Interviewer: The target is an SGNH hydrolase-type esterase domain-containing protein from Actinomycetes.

Target sequence: MQTKLSRRGALLSGALAVAGIALGRTPAVAAVPGESNGGVRIMPLGDSITDGYTPYPGGYRVRLWQLLTAGGYTIDFVGSQTNGPAELGDHDHEGHPGWRIDQLDANIATWLGQSDPRTILLLIGTNDLNQNHDIANAPARLSGLIDHIQALKPQSFLFVATIPPQSNATLEARVEAYNAAIPSVVAQKGPHVRLVKMYNALTTADLADGIHPTKAGYDKMAAVWYDALRAVPAALAPLHATHATAPTGS

Starting binder: MTLEERMQELMEQLKAAEAAGDLERQIRINIEILQAGQEGGASYEFLYNFIRVLTIQVEGDEIPEELIDRLMELQEEYNQRYREARRAAAQ

Predicted complex (target, then binder):
């Protein structure tokens, strides 16, 4: 049975759980092996909405995995983070709860070097807006992050999503202004950078707490990602193992 | 002060901060409780999940930038230790 808690009540409930463990015993650490099937490497990149831990661990990645698998694609989700339910076949991702655009940008070289993704699913900006972090320049920061990714991985595909709506009217006004700038940012970046109109797929009825999607909301997001990926078949195909090298004259 | 006494005091302080509507103090006390949990032997899986939930639950509120930075630092530390514990157990 699922109990719905207020955000403040969850803070107290979490603290009670920690106190119980600290005073009682150390839980055994279960082994969770790394995951790879040699498939096309796709990096889910973003914040808590990519992570999905609460209220729905794995977020949109759960249904997206199912859609891709059922569609006959062999996919390897990649990233330094791991979570999600058993039915998510690959738990790796680069979603970082609470993170802003600048924080992703500061780490992106390391993550791209470690994971070497063919395709990146970027959804970011919610926390820039919610933390009131130089909001006027959030689109410029997004543009800079996109440029950074392109410089590091010029042959990778980058899908850049508009962010979901929020129930708070002040935050929603910020969301609308930020999202309105994204098409122009993406249009400047060339054919490997694709706009994904994620905002339009959701309403506030799809939110569990006014910010984070319900399971149904995440499933809608997965469908949007799936359609966007299928529209670019190269994003779901491996890069050729041999590159055109200069013809040998030796 | 024993770990049990310290934890009880922190829980009383947290209840008071909640009643006062003092979000900044609630977050700081939760971090102290998390650190006490670590001292008491809580797993890095649990600690990492706790700090992620805490961060998610304060999204949408304005809190001091240094507190945001502290939450991010704890996330990275506990994620690293959790991954290390997983690798050790997997072999």
């Amino acid at each position: 049975m699922q109990t719905k808690l207020s955000r403040r009540g969850a803070l107290l409930s979490g603290a009670l759980a920690v106190a119980g463990i600290a005073l009682g015993r150390t839980p055994a650490v279960a082994a969770v092996p790394g995951e790879s099937n040699g498939g096309v490497r796709i990096m889910p990149l973003g914040d808590s909405i990519t992570d999905g831990y609460t209220p729905y661990p794995g977020g949109y990645r759960v249904r997206l995995w199912q859609l891709l698998t059922a569609g006959g694609y062999t996919i390897d989700f990649v990233g330094s983070q791991t979570n999600g339910p058993a039915e998510l076949g690959d738990h790796d991702h680069e979603g970082h709860p609470g993170w802003r655009i600048d924080q992703l940008d500061a780490n992106i070289a390391t993550w791209l070097g470690q994971s070497d993704p063919r395709t990146i699913l970027l959804l970011i900006g919610t926390n820039d807006l919610n933390q009131n972090h130089d909001i006027a320049n959030a689109p410029a920061r997004l543009s800079g992050l996109i440029d950074h990714i392109q410089a590091l991985k010029p042959q990778s595909f980058l899908f850049v999503a508009t962010i979901p709506p929020q129930s708070n009217a002040t935050l929603e006004a910020r969301v609308e202004a930020y999202n309105a700038a994204i098409p122009s940012v993406v249009a400047q970046k060339g054919p490997h950078v694709r706009l994904v109109k994620m905002y339009n797929a959701l309403t506030t009825a799809d939110l569990a707490d006014g910010i984070h999607p319900t399971k149904a909301g995440y499933d809608k997001m997965a469908a949007v990602w799936y359609d966007a990926l299928r529209a670019v078949p190269a994003a779901l195909a491996p890069l050729h193992a041999t590159h055109a090298t200069a013809p040998t004259g030796s | 002060m024993t770990l049990e006494e310290r934890m009880q005091e922190l829980m009383e302080q947290l209840k008071a901060a909640e009643a006062a509507g003092d979000l900044e103090r609630q977050i700081r006390i939760n971090i102290e409780i998390l650190q006490a949990g670590q001292e008491g032997g809580a797993s890095y899986e649990f600690l990492y999940n706790f700090i992620r939930v805490l961060t998610i639950q304060v999204e949408g509120d304005e809190i001091p930038e240094e507190l945001i930075d502290r939450l991010m630092e704890l996330q990275e530390e506990y994620n690293q230790r959790y991954r290390e514990a997983r690798r050790a157990a997997a072999q």

Designer: Every structure and outcome here is a computer prediction, with no binding measured.

Interviewer: Does L54M/I56W in the binder raise, lower or preserve predicted binding?

Designer: It lowers it. Both replacements are in helix 3, but neither the starting design, our reference, nor the mutant docks reliably, so contacts cannot explain why.

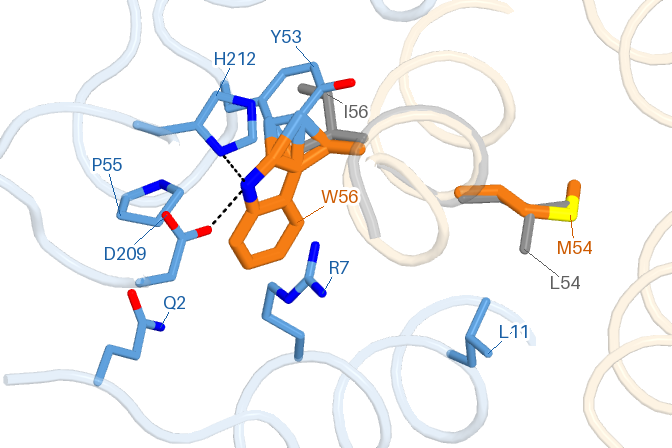
L54M/I56W with target L11, Y53 and H212, showing old side chains in gray, new ones in orange and target residues in blue. Here and below, any dashes link polar atoms that lie close in one sampled model; some don't hold up in repeat predictions, and the text doesn't count them.

Interviewer: Should E18D/R52H be considered a downgrade from the reference?

Designer: Yes, a predicted downgrade. It shortens an acid in helix 1 and trades a helix 3 arginine for a mostly neutral histidine. With no dependable pose, the cause stays open.

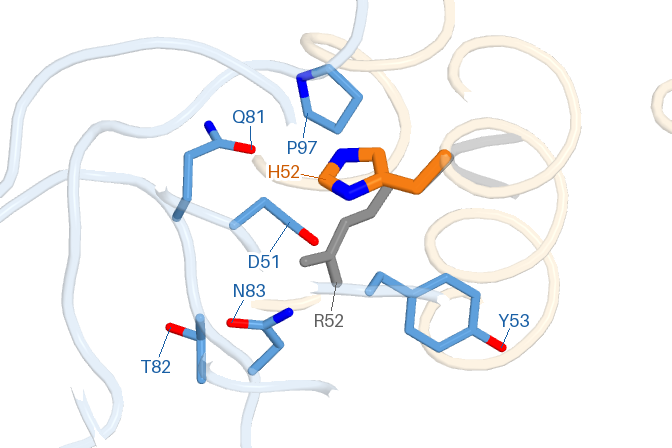
R52H with target D51, Y53 and P97.

Interviewer: Does E59K/D61E do anything to binding?

Designer: Yes, it is predicted to weaken it. A charge reverses in helix 3 and an acid lengthens in the following loop, but the docking remains too uncertain to interpret.

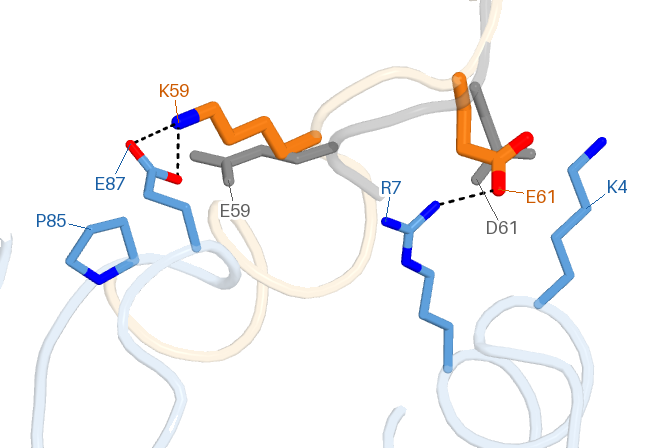
E59K/D61E with target K4, R7 and E87, the old binder laid onto the new pose.

Interviewer: Predict the effect of A36V/E62Q on complex formation.

Designer: It is expected to be about unchanged. A larger side chain in helix 2 and one less loop charge leave the pose unsettled.

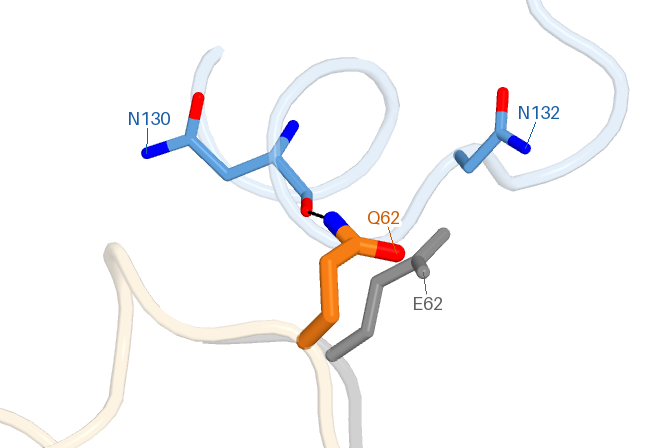
E62Q with target N130 and N132.

Interviewer: Would E18I/I56K outcompete the reference?

Designer: No, it is predicted to lose. Helix 1 gives up a charge and helix 3 gains one, again without trustworthy contacts. We keep the starting sequence.

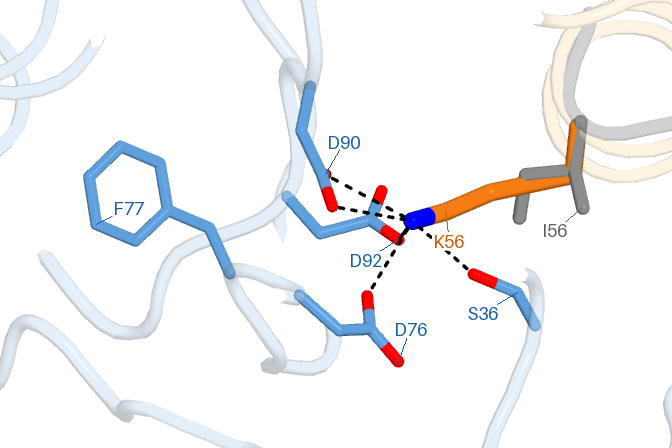
I56K with target D76, D90 and D92, the old binder laid onto the new pose.

Interviewer: Does V53E/E76L raise, lower or preserve binding?

Designer: It raises predicted binding, and a credible pose appears. Binder E53, in helix 3, lies against target Y53 and hydrogen-bonds to target T54, which valine's side chain could not do. Binder L76, in helix 4, rests on target W99, whose ring plausibly suits leucine better than a charged glutamate. Either replacement could be responsible, and both enter the reference.

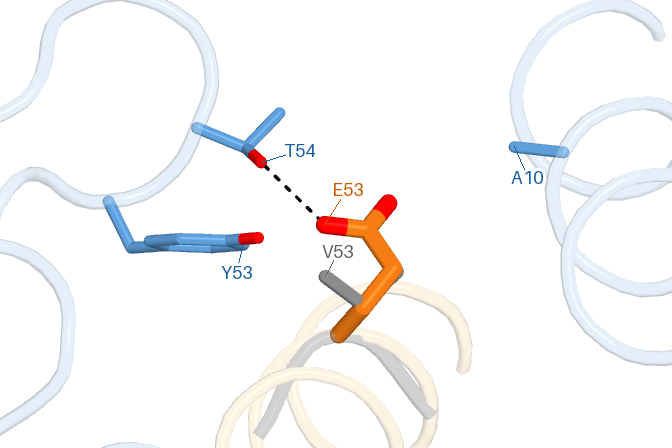
V53E with target A10, Y53 and T54.

Interviewer: Is R52Q/R86E a downgrade?

Designer: Yes, in the prediction, and the pose becomes unreliable. In the reference, binder R52 forms a salt bridge with target D51 and leans on target P97, while R86 in helix 4 only grazes target V32 and T82. Neutral glutamine cannot keep that bridge, my likelier explanation, though the replacements are not separated.

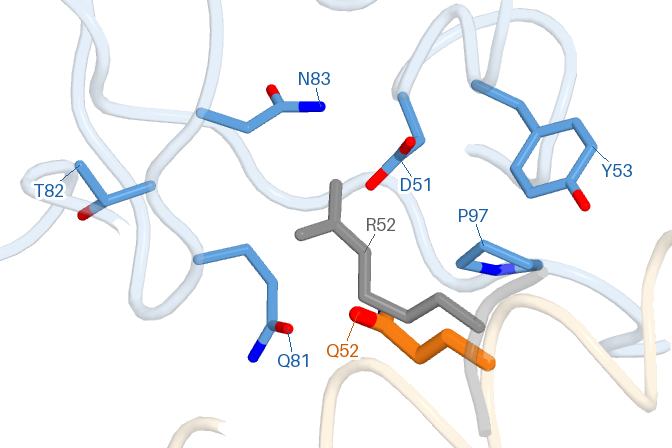
R52Q with target D51, Y53 and P97.

Interviewer: Does G37L/E62L do anything to binding?

Designer: Yes, it strengthens modelled binding. In helix 2, glycine hardly reaches target V18 and A22, whereas leucine settles against both. Loop residue 62 goes from no lasting contact to brushing target N130 and Q131. Binder F46 loses target A17, and F50 loses target G14 and A15. Better filling along the target's hydrophobic helix may outweigh those losses, but the credit belongs to the pair, and both carry forward.

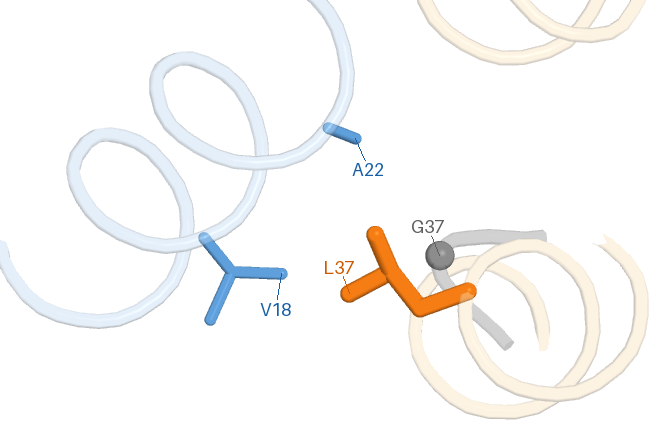
G37L with target V18 and A22.

Interviewer: What do you predict for complex formation with R52H/L54D?

Designer: It is predicted to be strongly disfavoured, with no reliable docking. Binder R52 was paired with target D51, and L54 sat against target L11. Histidine is a poor stand-in for arginine's reach and charge, and aspartate brings charge to a greasy contact. Either could do the damage.

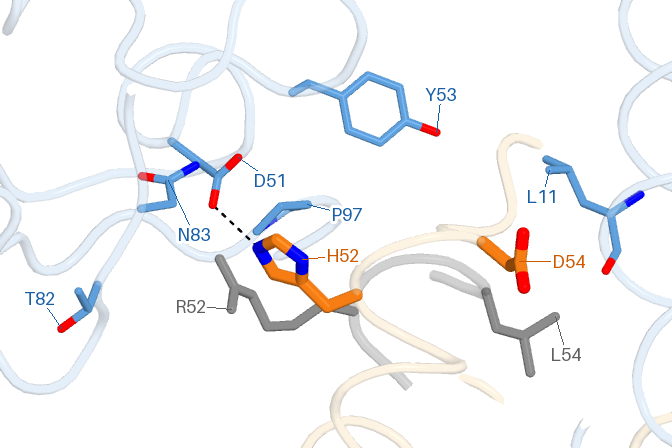
R52H/L54D with target L11, D51 and P97.

Interviewer: Would R52M/E59I outcompete the reference?

Designer: No, it is expected to lose badly, and its placement is uncertain. Besides removing the arginine that pairs with target D51, it removes binder E59, which hydrogen-bonds to target S48, H212 and the backbone of G98. Hydrophobic side chains probably leave these polar partners unsatisfied.

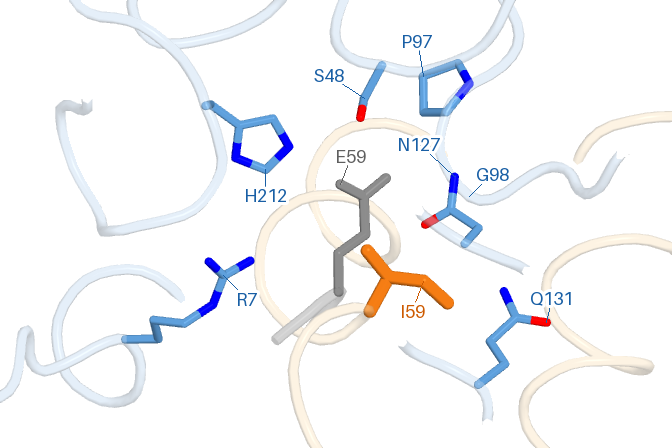
E59I with target S48, G98 and H212, the mutant laid onto the earlier design's pose.

Interviewer: Does T55S/L76F raise, lower or preserve binding?

Designer: It sharply lowers predicted binding, and no clear pose survives. Binder T55 only skims target P97 and G98, while L76 lies on target W99. Phenylalanine may be too bulky or rigid there, or threonine's methyl may matter more than it appears. The contacts don't settle it.

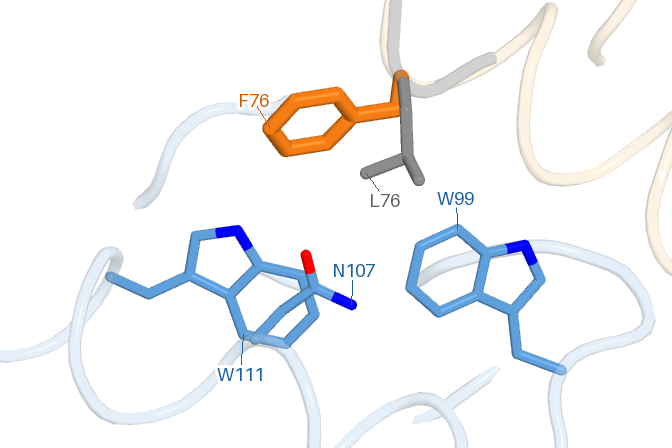
L76F with target W99, N107 and W111.

Interviewer: Should we count L23E/F46Y as a downgrade?

Designer: Yes, a computed downgrade. Binder L23, in helix 2, lightly touches target R8 and L11, but glutamate holds no contact, despite that arginine. In helix 3, F46 rests on target V18 and I21, whereas tyrosine lies against target L16 and hydrogen-bonds to its backbone. The pose shifts, and binder R52 slips off target P97. The new hydrogen bond apparently cannot make up for the disturbed packing.

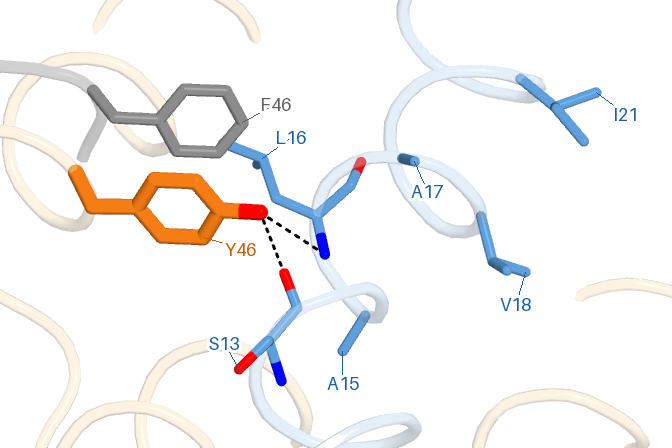
F46Y with target L16, V18 and I21.

Interviewer: Does E45Q/L54N do anything to binding?

Designer: Yes, it is predicted to weaken it greatly, leaving the docking in doubt. Binder E45 has only a glancing contact with target V29, so I suspect the loss of L54 against target L11. Both polar substitutes at 54 accompany large drops, though neither appears alone.

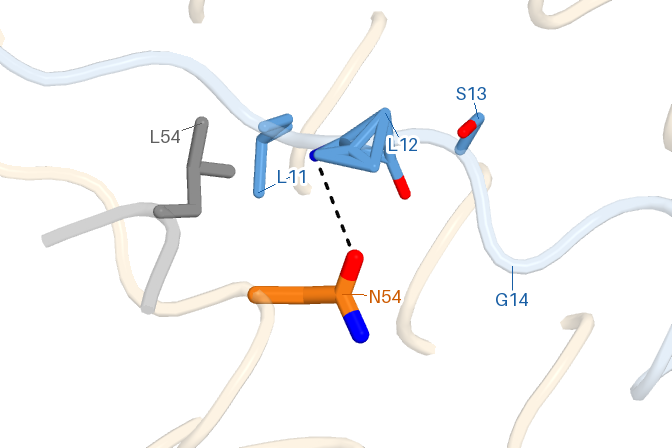
L54N with target L11, L12 and G14.

Interviewer: Predict the effect of Q57Y/D69Q on complex formation.

Designer: It is predicted to be strongly favoured. Binder Q57, in helix 3, touches target A10 and L11 and makes backbone-mediated hydrogen bonds with R7 and L11. Tyrosine instead packs against target R7, R8 and L11, its broad ring plausibly suiting leucine and the arginines' long stems. In helix 4, position 69 goes from no stable contact to grazing target R100 and Q103.

Elsewhere, binder L37 gains target A19, F50 regains target A15 and L62 settles on target Q131, although Y48 loses its packing on target Q81. Tyrosine looks the likelier contributor, but the pair is judged together and joins the reference.

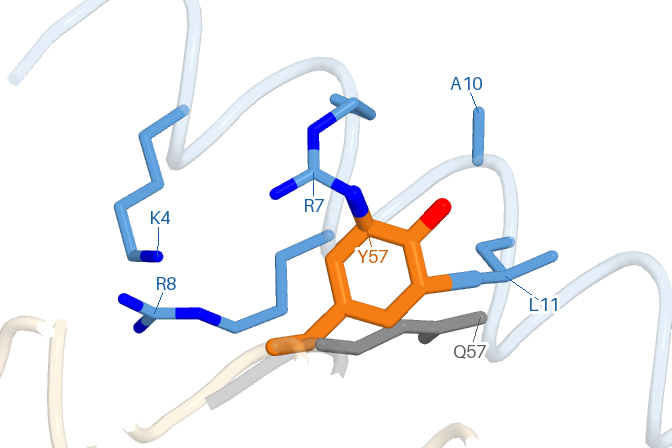
Q57Y with target R7, R8 and L11.

Interviewer: Would L3Q/R52D outcompete the reference?

Designer: No, it is predicted to lose by a wide margin, without a dependable pose. Binder L3, in helix 1, lies on target L23, and R52 now packs against target Y53, N83 and P97 while bridging to D51. Glutamine probably weakens the hydrophobic contact, and aspartate would put like charges face to face.

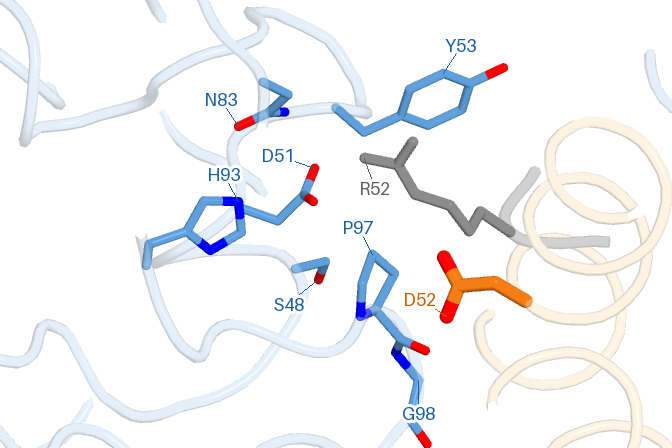
R52D with target D51, Y53, N83 and P97.

Interviewer: Which design is best overall?

Designer: The one carrying G37L/V53E/Q57Y/E62L/D69Q/E76L. It is predicted to bind far better than the start, with a confidently modelled interface.

Final binder: MTLEERMQELMEQLKAAEAAGDLERQIRINIEILQALQEGGASYEFLYNFIRELTIYVEGDLIPEELIQRLMELQLEYNQRYREARRAAAQ

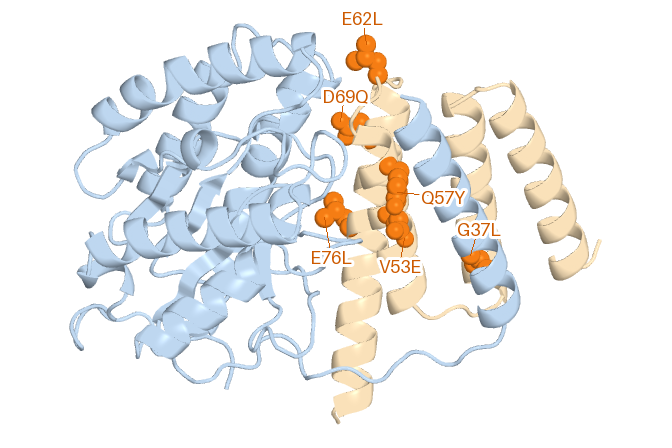
The final complex, with the target pale blue, the binder pale orange and side chains that differ from the start as orange spheres.

Interviewer: What does this target want from a binder?

Designer: The predictions favour nonpolar cover along the target's N-terminal helix and the adjoining loop. Binder Y57 covers target R7, R8 and L11, F50 and F46 meet target A15 and V18, and L37 and L3 meet target L23.

On the target's main body, they favour matched polar groups: binder arginine 52 for target D51, glutamate 53 for target T54, and glutamate 59 for target S48, G98 and H212. Binder I56 packs between target Y53 and P97, and L76 and M72 cover target W99. Binder D61 and E65 add salt bridges to target R8 and R100.

They argue against replacing binder R52, I56 or E59, making position 54 polar, or putting phenylalanine at 76 or tyrosine at 46. Every replacement comes in a pair, so each of these position-by-position preferences remains an inference.